The binder covers a patch of the UPF0102 protein D6744_08395, from Planctomycetota, where a helix, a strand and neighbouring loops meet. Much of this surface is small or nonpolar side chains and exposed backbone, with arginines and an aspartate around it.

The target sequence: MADPRAELGLRGERAAERLLKRRGLRLIQRRFACSAGEIDLIMRDGECVVFVEVKTQSDDTHLAPYERVTREKQRRIGRAARFYVTNLRRPPAACRFDVVSVLLPAGQKPRVEHFPDAFIPPAWD

The starting design, a 72-residue helical minibinder: MLARLRRRRRVKEWLIDIYAEGLEEALKSDDPNAEEKIERYGKFLKLALRNFAKFRRRVRRRRRRRRRRRRR

Predicted complex (target, then binder):
Amino acid sequence: MADPRAELGLRGERAAERLLKRRGLRLIQRRFACSAGEIDLIMRDGECVVFVEVKTQSDDTHLAPYERVTREKQRRIGRAARFYVTNLRRPPAACRFDVVSVLLPAGQKPRVEHFPDAFIPPAWD
Amino acid sequence: MLARLRRRRRVKEWLIDIYAEGLEEALKSDDPNAEEKIERYGKFLKLALRNFAKFRRRVRRRRRRRRRRRRR
Repeated sequence: MADPRAELGLRGERAAERLLKRRGLRLIQRRFACSAGEIDLIMRDGECVVFVEVKTQSDDTHLAPYERVTREKQRRIGRAARFYVTNLRRPPAACRFDVVSVLLPAGQKPRVEHFPDAFIPPAWD
Repeated sequence: MLARLRRRRRVKEWLIDIYAEGLEEALKSDDPNAEEKIERYGKFLKLALRNFAKFRRRVRRRRRRRRRRRRR
């Protein structure tokens, strides 16, 4: 069953991945999920593991800055990232959290923008 | 630019905390794998701390260069 919103999300994630690869990042994993949360893309920038949130829109009347990642989503991403890091044999010496904004307007070229170091994992215990 | 540097610092601290907690748990553990965990988390904590120290030195150097350019 094809969900139009799910298909839009996949298109956005692929556009984000292509941009990040052109900027020299390498893909580690797509759509990492665990009980604590999920991460759209996990990339590597040299020695730095980069956790990427992809925000995809089809209509530019809803243009949102990268800070539109909600506090709740930041928590879920942070929990998933902690789980990911603690389960690696060789955890990274550096991490960061990026946002990629993807606008896919009908009949127009995609617009993709990368926001490095866009948010932090919230404090937790 | 300042907000981005603060976020970079906070993520480095977050990673350091993860490794420090893992090491502390391994030091208190009776787990047969405790020695391997101590070695692993100790290594990664050291690397993360070195990375943090490099970051702090780079930020200090950039602030000094910007101050000198403003005076000229």

All structures and changes in binding here come from computation, not measurement. Each mutant is made from the template, the best design so far, and compared with it.

We begin with Arg4 to Phe, in the binder's first helix, where the arginine lies against target Pro116 and forms a salt bridge with Asp117. Once this edit is made, the binder is predicted to bind much more loosely. The ring still touches Asp117 but cannot pair with its charge, a likely cost in this pose.

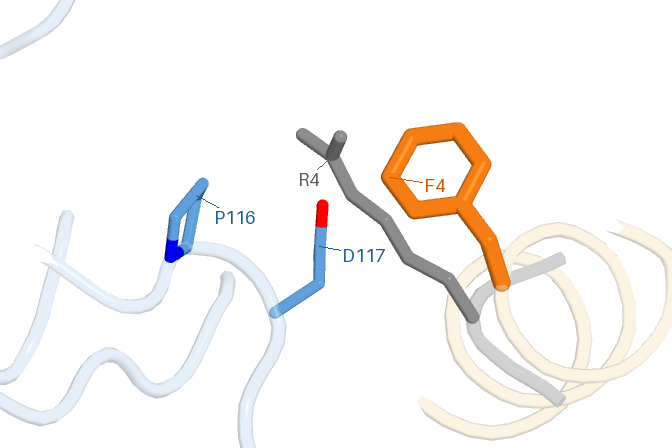
Arg4 to Phe beside target Pro116 and Asp117, with the old side chain gray, the new one orange and target residues blue. These views use one predicted model apiece and draw its polar contacts as dashes; the discussion ignores those that don't recur across predictions.

The next mutant combines Leu15 to Gln with Tyr41 to His. The leucine rests on target Ala93, Ala94 and Cys95; the tyrosine, in the second helix, grazes Thr86. With both edits, the binder is expected to bind far less avidly. Gln15 hydrogen-bonds to the target's Pro92 backbone but leaves both alanines, while His41 settles against Thr86. Lost nonpolar packing is plausible, though the edits are not separated.

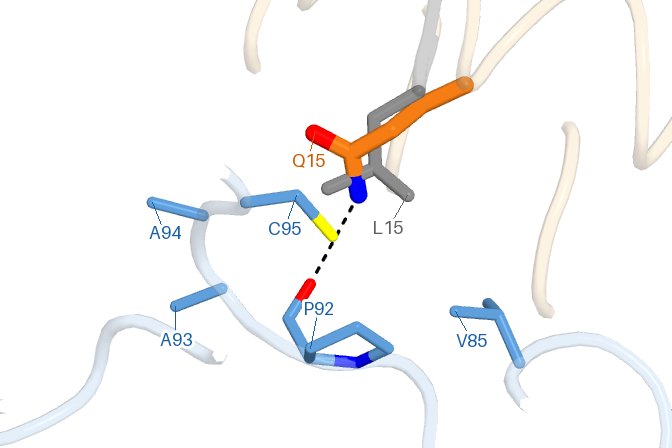
Leu15 to Gln, with target Val85 and Pro92 to Cys95.

Arg7 to Met replaces a side chain that hydrogen-bonds to the target's Asp117 backbone and lies along Ala118, Phe119 and Ile120. Taken alone, it is predicted to bind far less tightly than the template. Methionine keeps much of the packing but cannot donate that hydrogen bond, which may explain the loss.

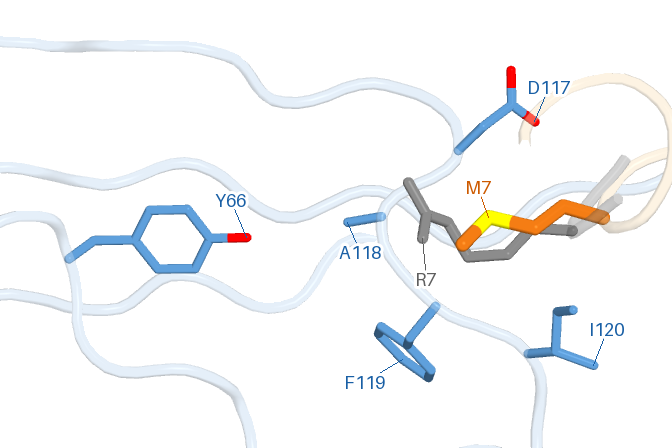
Arg7 to Met, with target Tyr66 and Asp117 to Ile120.

Arg40 to Lys alters a second-helix residue that hydrogen-bonds to the backbone of target Leu88. The edit is predicted to enhance affinity, and this mutant becomes the template. Lysine keeps that bond, adds another to the Thr86 backbone and touches Pro91. Its compact ammonium group probably suits the carbonyls at the end of the target helix.

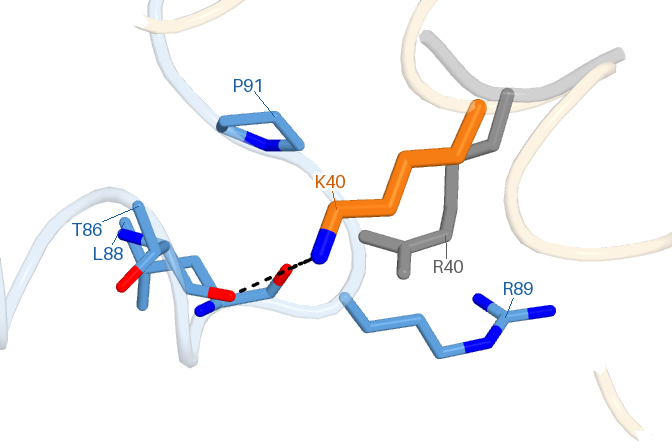
Arg40 to Lys, with target Thr86, Leu88, Arg89 and Pro91.

Val11 to Arg changes a first-helix residue nestled against target Cys95, Phe97 and Ile120. Once it is in place, modelled binding is much looser. Arg11 forms a salt bridge with target Asp117 but sits near the like charge of Arg96 and leaves Phe97 and Ile120, while binder Arg4 loses its hold. Here the new bridge apparently cannot repay those costs.

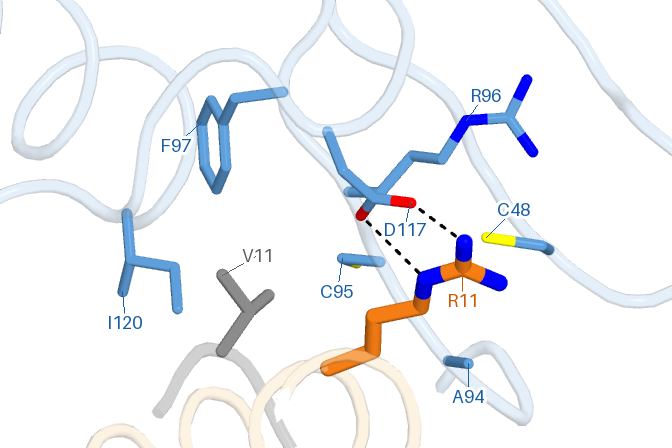
Val11 to Arg, with target Cys95, Arg96, Phe97, Asp117 and Ile120.

Leu15 to Val comes paired with Leu47 to Glu. Leu15 covers target Ala93 to Cys95, whereas Leu47, in the second helix, only brushes Ala93. With this pair, the binder is predicted to bind far less avidly. No reliable pose emerges, so there are no contacts to explain why.

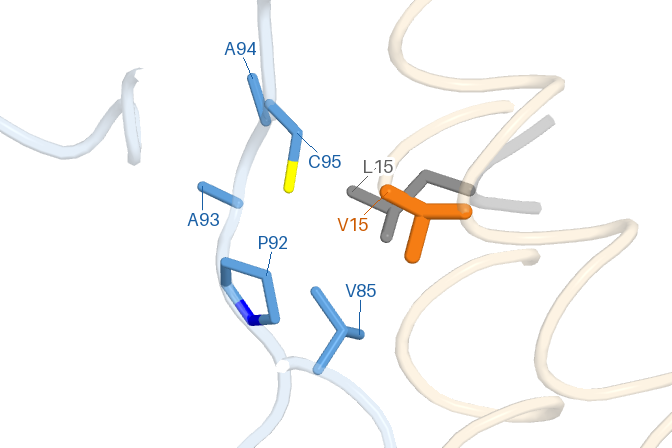
Leu15 to Val, with target Val85 and Pro92 to Cys95.

Now Ile18 to Val accompanies Leu47 to Glu. The isoleucine leans on Arg82 of the target helix, and the leucine skims Ala93. This mutant is expected to bind much less tightly than the template. Val18 touches target Arg82 and Trp124, Glu47 meets Pro91, and binder Arg4 loses its salt bridge. The shorter side chain may seat the first helix differently.

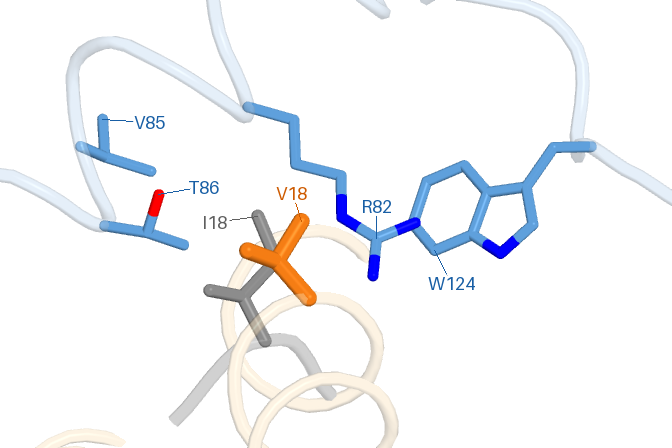
Ile18 to Val, with target Arg82, Val85, Thr86 and Trp124.

Leu47 to Glu then appears by itself, replacing that faint contact with target Ala93. The change is predicted to be roughly neutral for affinity, and the template stays. Glu47 lies against target Pro91, presumably where its charge can stay solvated. That points to the valines as the likelier trouble in the two preceding pairs.

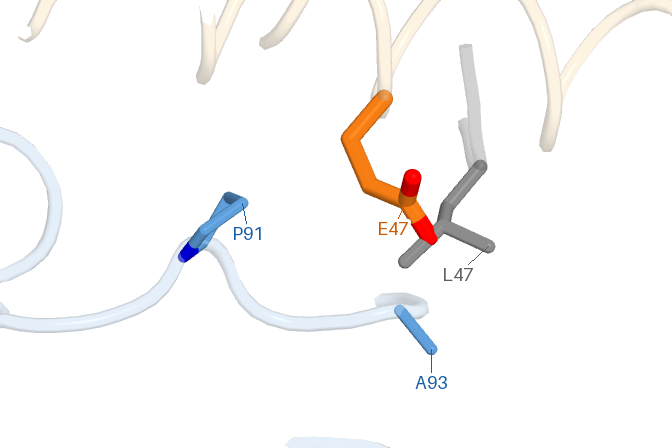
Leu47 to Glu, with target Pro91 and Ala93.

Val11 to Leu and Ile18 to Asp alter the binder's contacts with target Cys95, Phe97 and Ile120, and with Arg82, respectively. Once both are made, predicted binding is far looser. The complex has no dependable pose, so neither edit can be singled out.

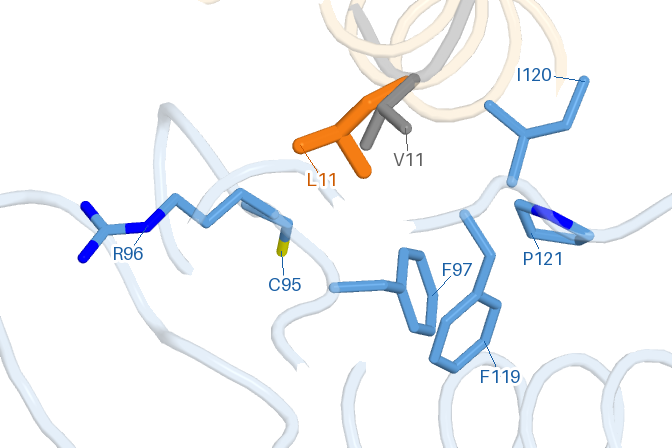
Val11 to Leu, laid onto the earlier design's pose, with target Cys95, Phe97 and Ile120.

Glu21 to Asp shortens the binder's salt-bridge partner for target Arg82, and Leu47 to Tyr enlarges the residue near Ala93. With these edits, the binder is predicted to bind less avidly. Asp21 keeps the bridge and Tyr47 covers target Pro91 and Ala93, but binder Tyr19 loses its hydrogen bond to the Pro92 backbone. The ring may be nudging its neighbours, though either edit could be responsible.

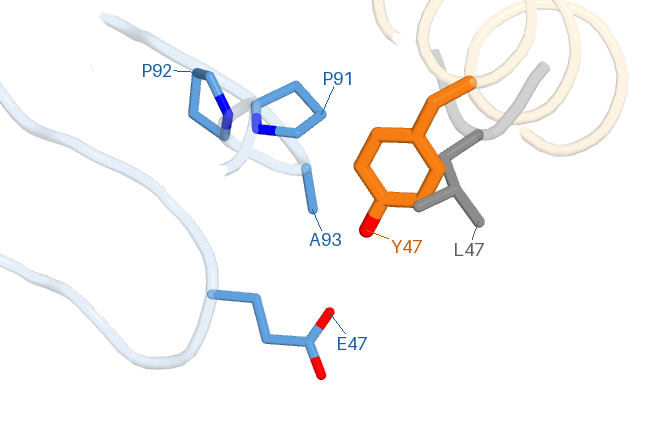
Leu47 to Tyr, with the target's Glu47, Pro91, Pro92 and Ala93.

Arg8 to Phe is combined with Lys43 to Arg. Arg8 lies against target Asp117, and Lys43 sits near the like-charged Arg90. This mutant is predicted to bind far less tightly than the template. Phe8 scarcely reaches target Ala94, and Arg43 only grazes Arg89. Removing a positive residue from beside Asp117 could contribute.

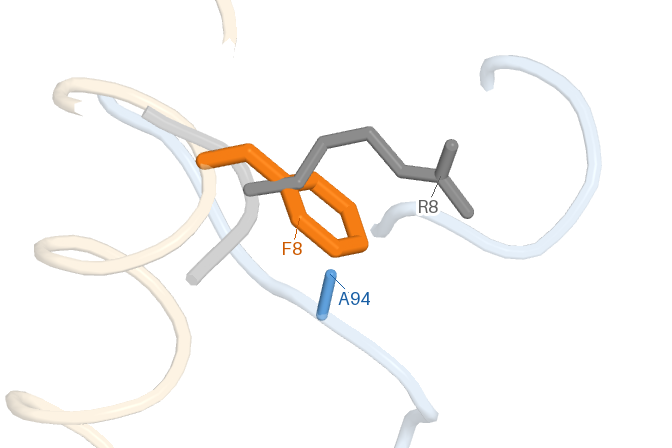
Arg8 to Phe near target Ala94, with the old binder laid onto the new pose.

Leu15 to Asn comes with Asn51 to His. The leucine sits on target Ala93 to Cys95, and Asn51 hydrogen-bonds to the Ala93 backbone. The pair is predicted to reduce affinity sharply. Asn15 bonds to the target's Pro92 and Ala93 backbone, while His51 touches the target's Glu47 and Ala93 without a hydrogen bond. As with glutamine, polar contacts at position 15 may not replace leucine's fit, though His51 could share the blame.

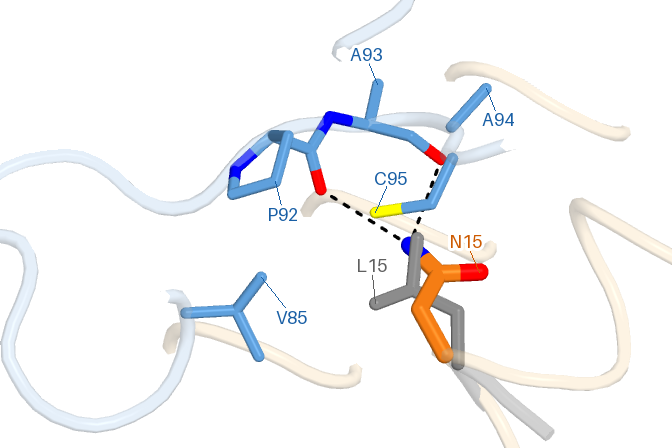
Leu15 to Asn, with target Val85 and Pro92 to Cys95.

Val11 to Arg returns, alongside Lys12 to Tyr. The valine touches target Cys95, Phe97 and Ile120; the lysine has no lasting partner. Once both are made, the binder is predicted to bind more tightly, and this becomes the template. The pose shifts: Tyr12 lies over target Ala93 and Ala94, and Arg11 bridges to Asp117 while its backbone hydrogen-bonds to that of Cys95. Binder Trp14 and Leu15 gain target Val85, and Arg4 lets go. Since Arg11 alone fared badly, the tyrosine probably supports a pose that suits it, despite nearby target Arg96. Tyr12 is not tested alone.

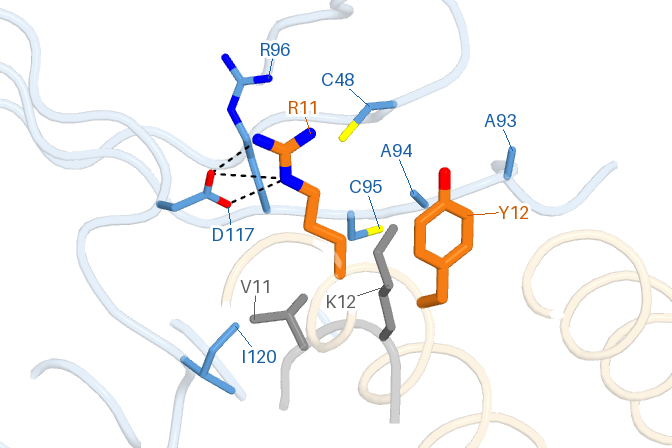
Val11 to Arg and Lys12 to Tyr, with target Ala93 to Arg96, Asp117 and Ile120.

Leu47 to Glu is tried on this template, where the leucine rests on target Pro91. With it, the binder is expected to bind about as before. Glutamate keeps the contact, again suggesting a tolerant position, and is not carried forward.

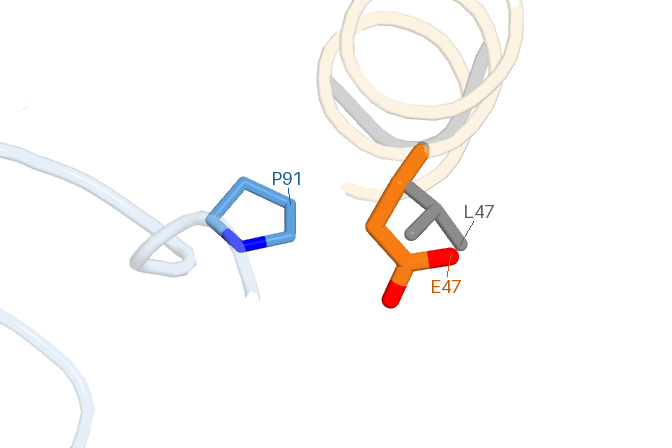
Leu47 to Glu beside target Pro91.

Arg66 to Asn falls far along the second helix, with no steady contact to the target. Taken alone, it is expected to bind about as tightly as the template, which stays. Asparagine finds no partner either, as befits a site away from the interface.

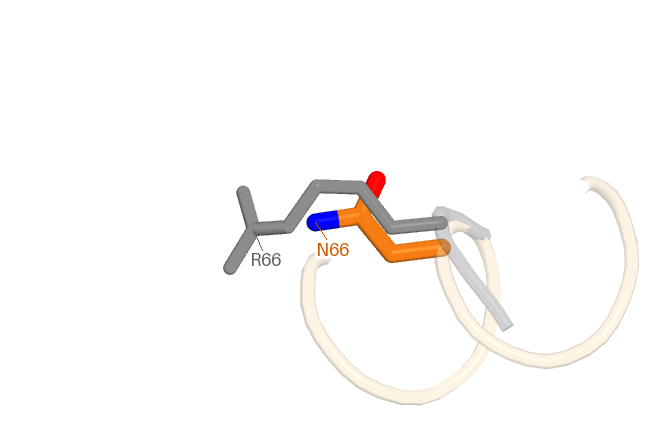
Arg66 to Asn, with no target residue close enough to draw.

Arg11 to Phe and Tyr12 to Trp replace the residues that engage target Cys95, Arg96 and Asp117, and Ala93 and Ala94, respectively. The pair is predicted to lower affinity greatly. Phe11 touches target Ala94 and Cys95 without the salt bridge or backbone bond, and Trp12 hardly reaches Ala93. Both anchors seem to be lost together.

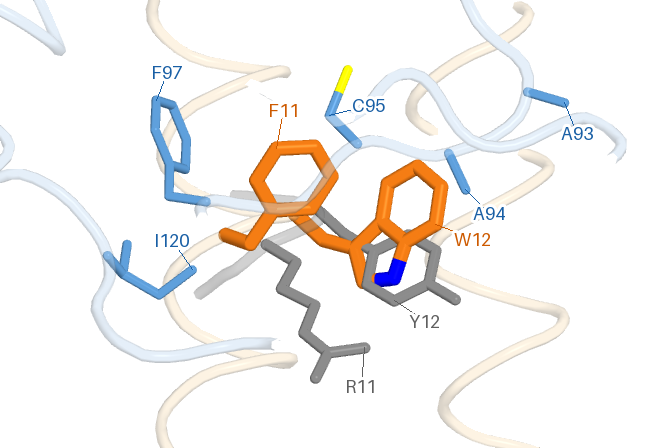
Arg11 to Phe and Tyr12 to Trp near target Ala93 to Cys95, Phe97 and Ile120, with the old binder laid onto the new pose.

Leu15 to Phe is paired with Leu47 to Phe. Leu15 now sits among target Val85, Pro92, Ala94 and Cys95, and Leu47 on Pro91. Once both rings are in, modelled binding is much looser. Phe15 keeps the same neighbours and Phe47 adds target Ala93, but binder Arg11 and Tyr19 lose their hydrogen bonds to the target backbone. The added bulk may prop the surfaces apart.

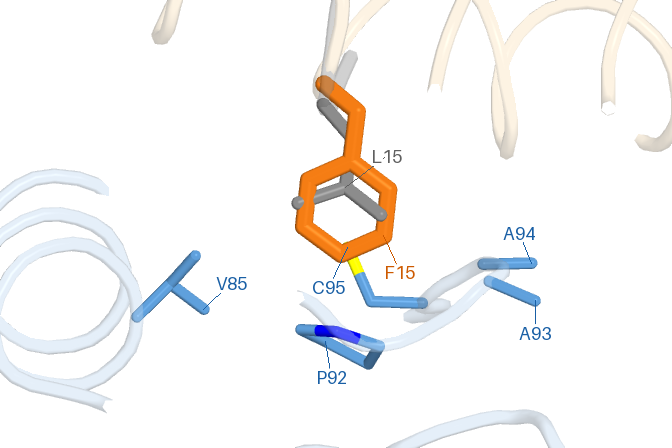
Leu15 to Phe, with target Val85 and Pro92 to Cys95.

Tyr41 to His changes a ring that leans on target Thr86. With this edit, the binder is predicted to bind much as before, and the template stands. Histidine only skims Thr86, so this contact seems dispensable, and Gln15 looks the likelier cause of the earlier paired loss.

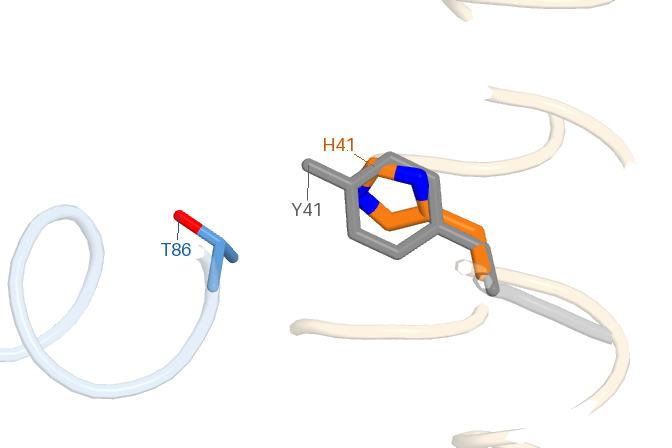
Tyr41 to His beside target Thr86.

The best design overall carries Arg40 to Lys, Val11 to Arg and Lys12 to Tyr. It is predicted to bind more tightly than the start, with a confidently modelled interface.

Its sequence: MLARLRRRRRRYEWLIDIYAEGLEEALKSDDPNAEEKIEKYGKFLKLALRNFAKFRRRVRRRRRRRRRRRRR

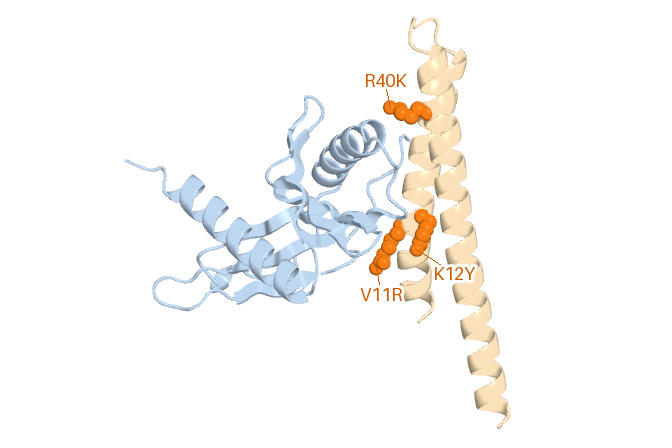
The final complex, target pale blue and binder pale orange, with side chains that differ from the start as orange spheres.

For this target, the predictions favor a nonpolar core on the binder's first helix: Trp14 against target Ala81, Val85, Cys95 and Phe97, Leu15 beside it, and Ile18 on Arg82. Every mutant with a smaller, polar or aromatic residue at 15, or a shorter one at 18, loses predicted affinity, though each carries a second edit. The models also favor Arg11 together with Tyr12, engaging target Asp117 and the Ala93 to Cys95 stretch, and Lys40 reaching the Thr86 backbone. Binder Tyr19 and Phe44, never edited, cover target Pro91, while Glu21 and Glu25 pair with Arg82. Binder position 41 tolerates histidine, 47 glutamate and 66 asparagine. The predictions argue against Arg11 without its tyrosine, against extra bulk at 15 and 47 together, and, at least in the starting pose, against trading the arginines near target Asp117 for nonpolar side chains.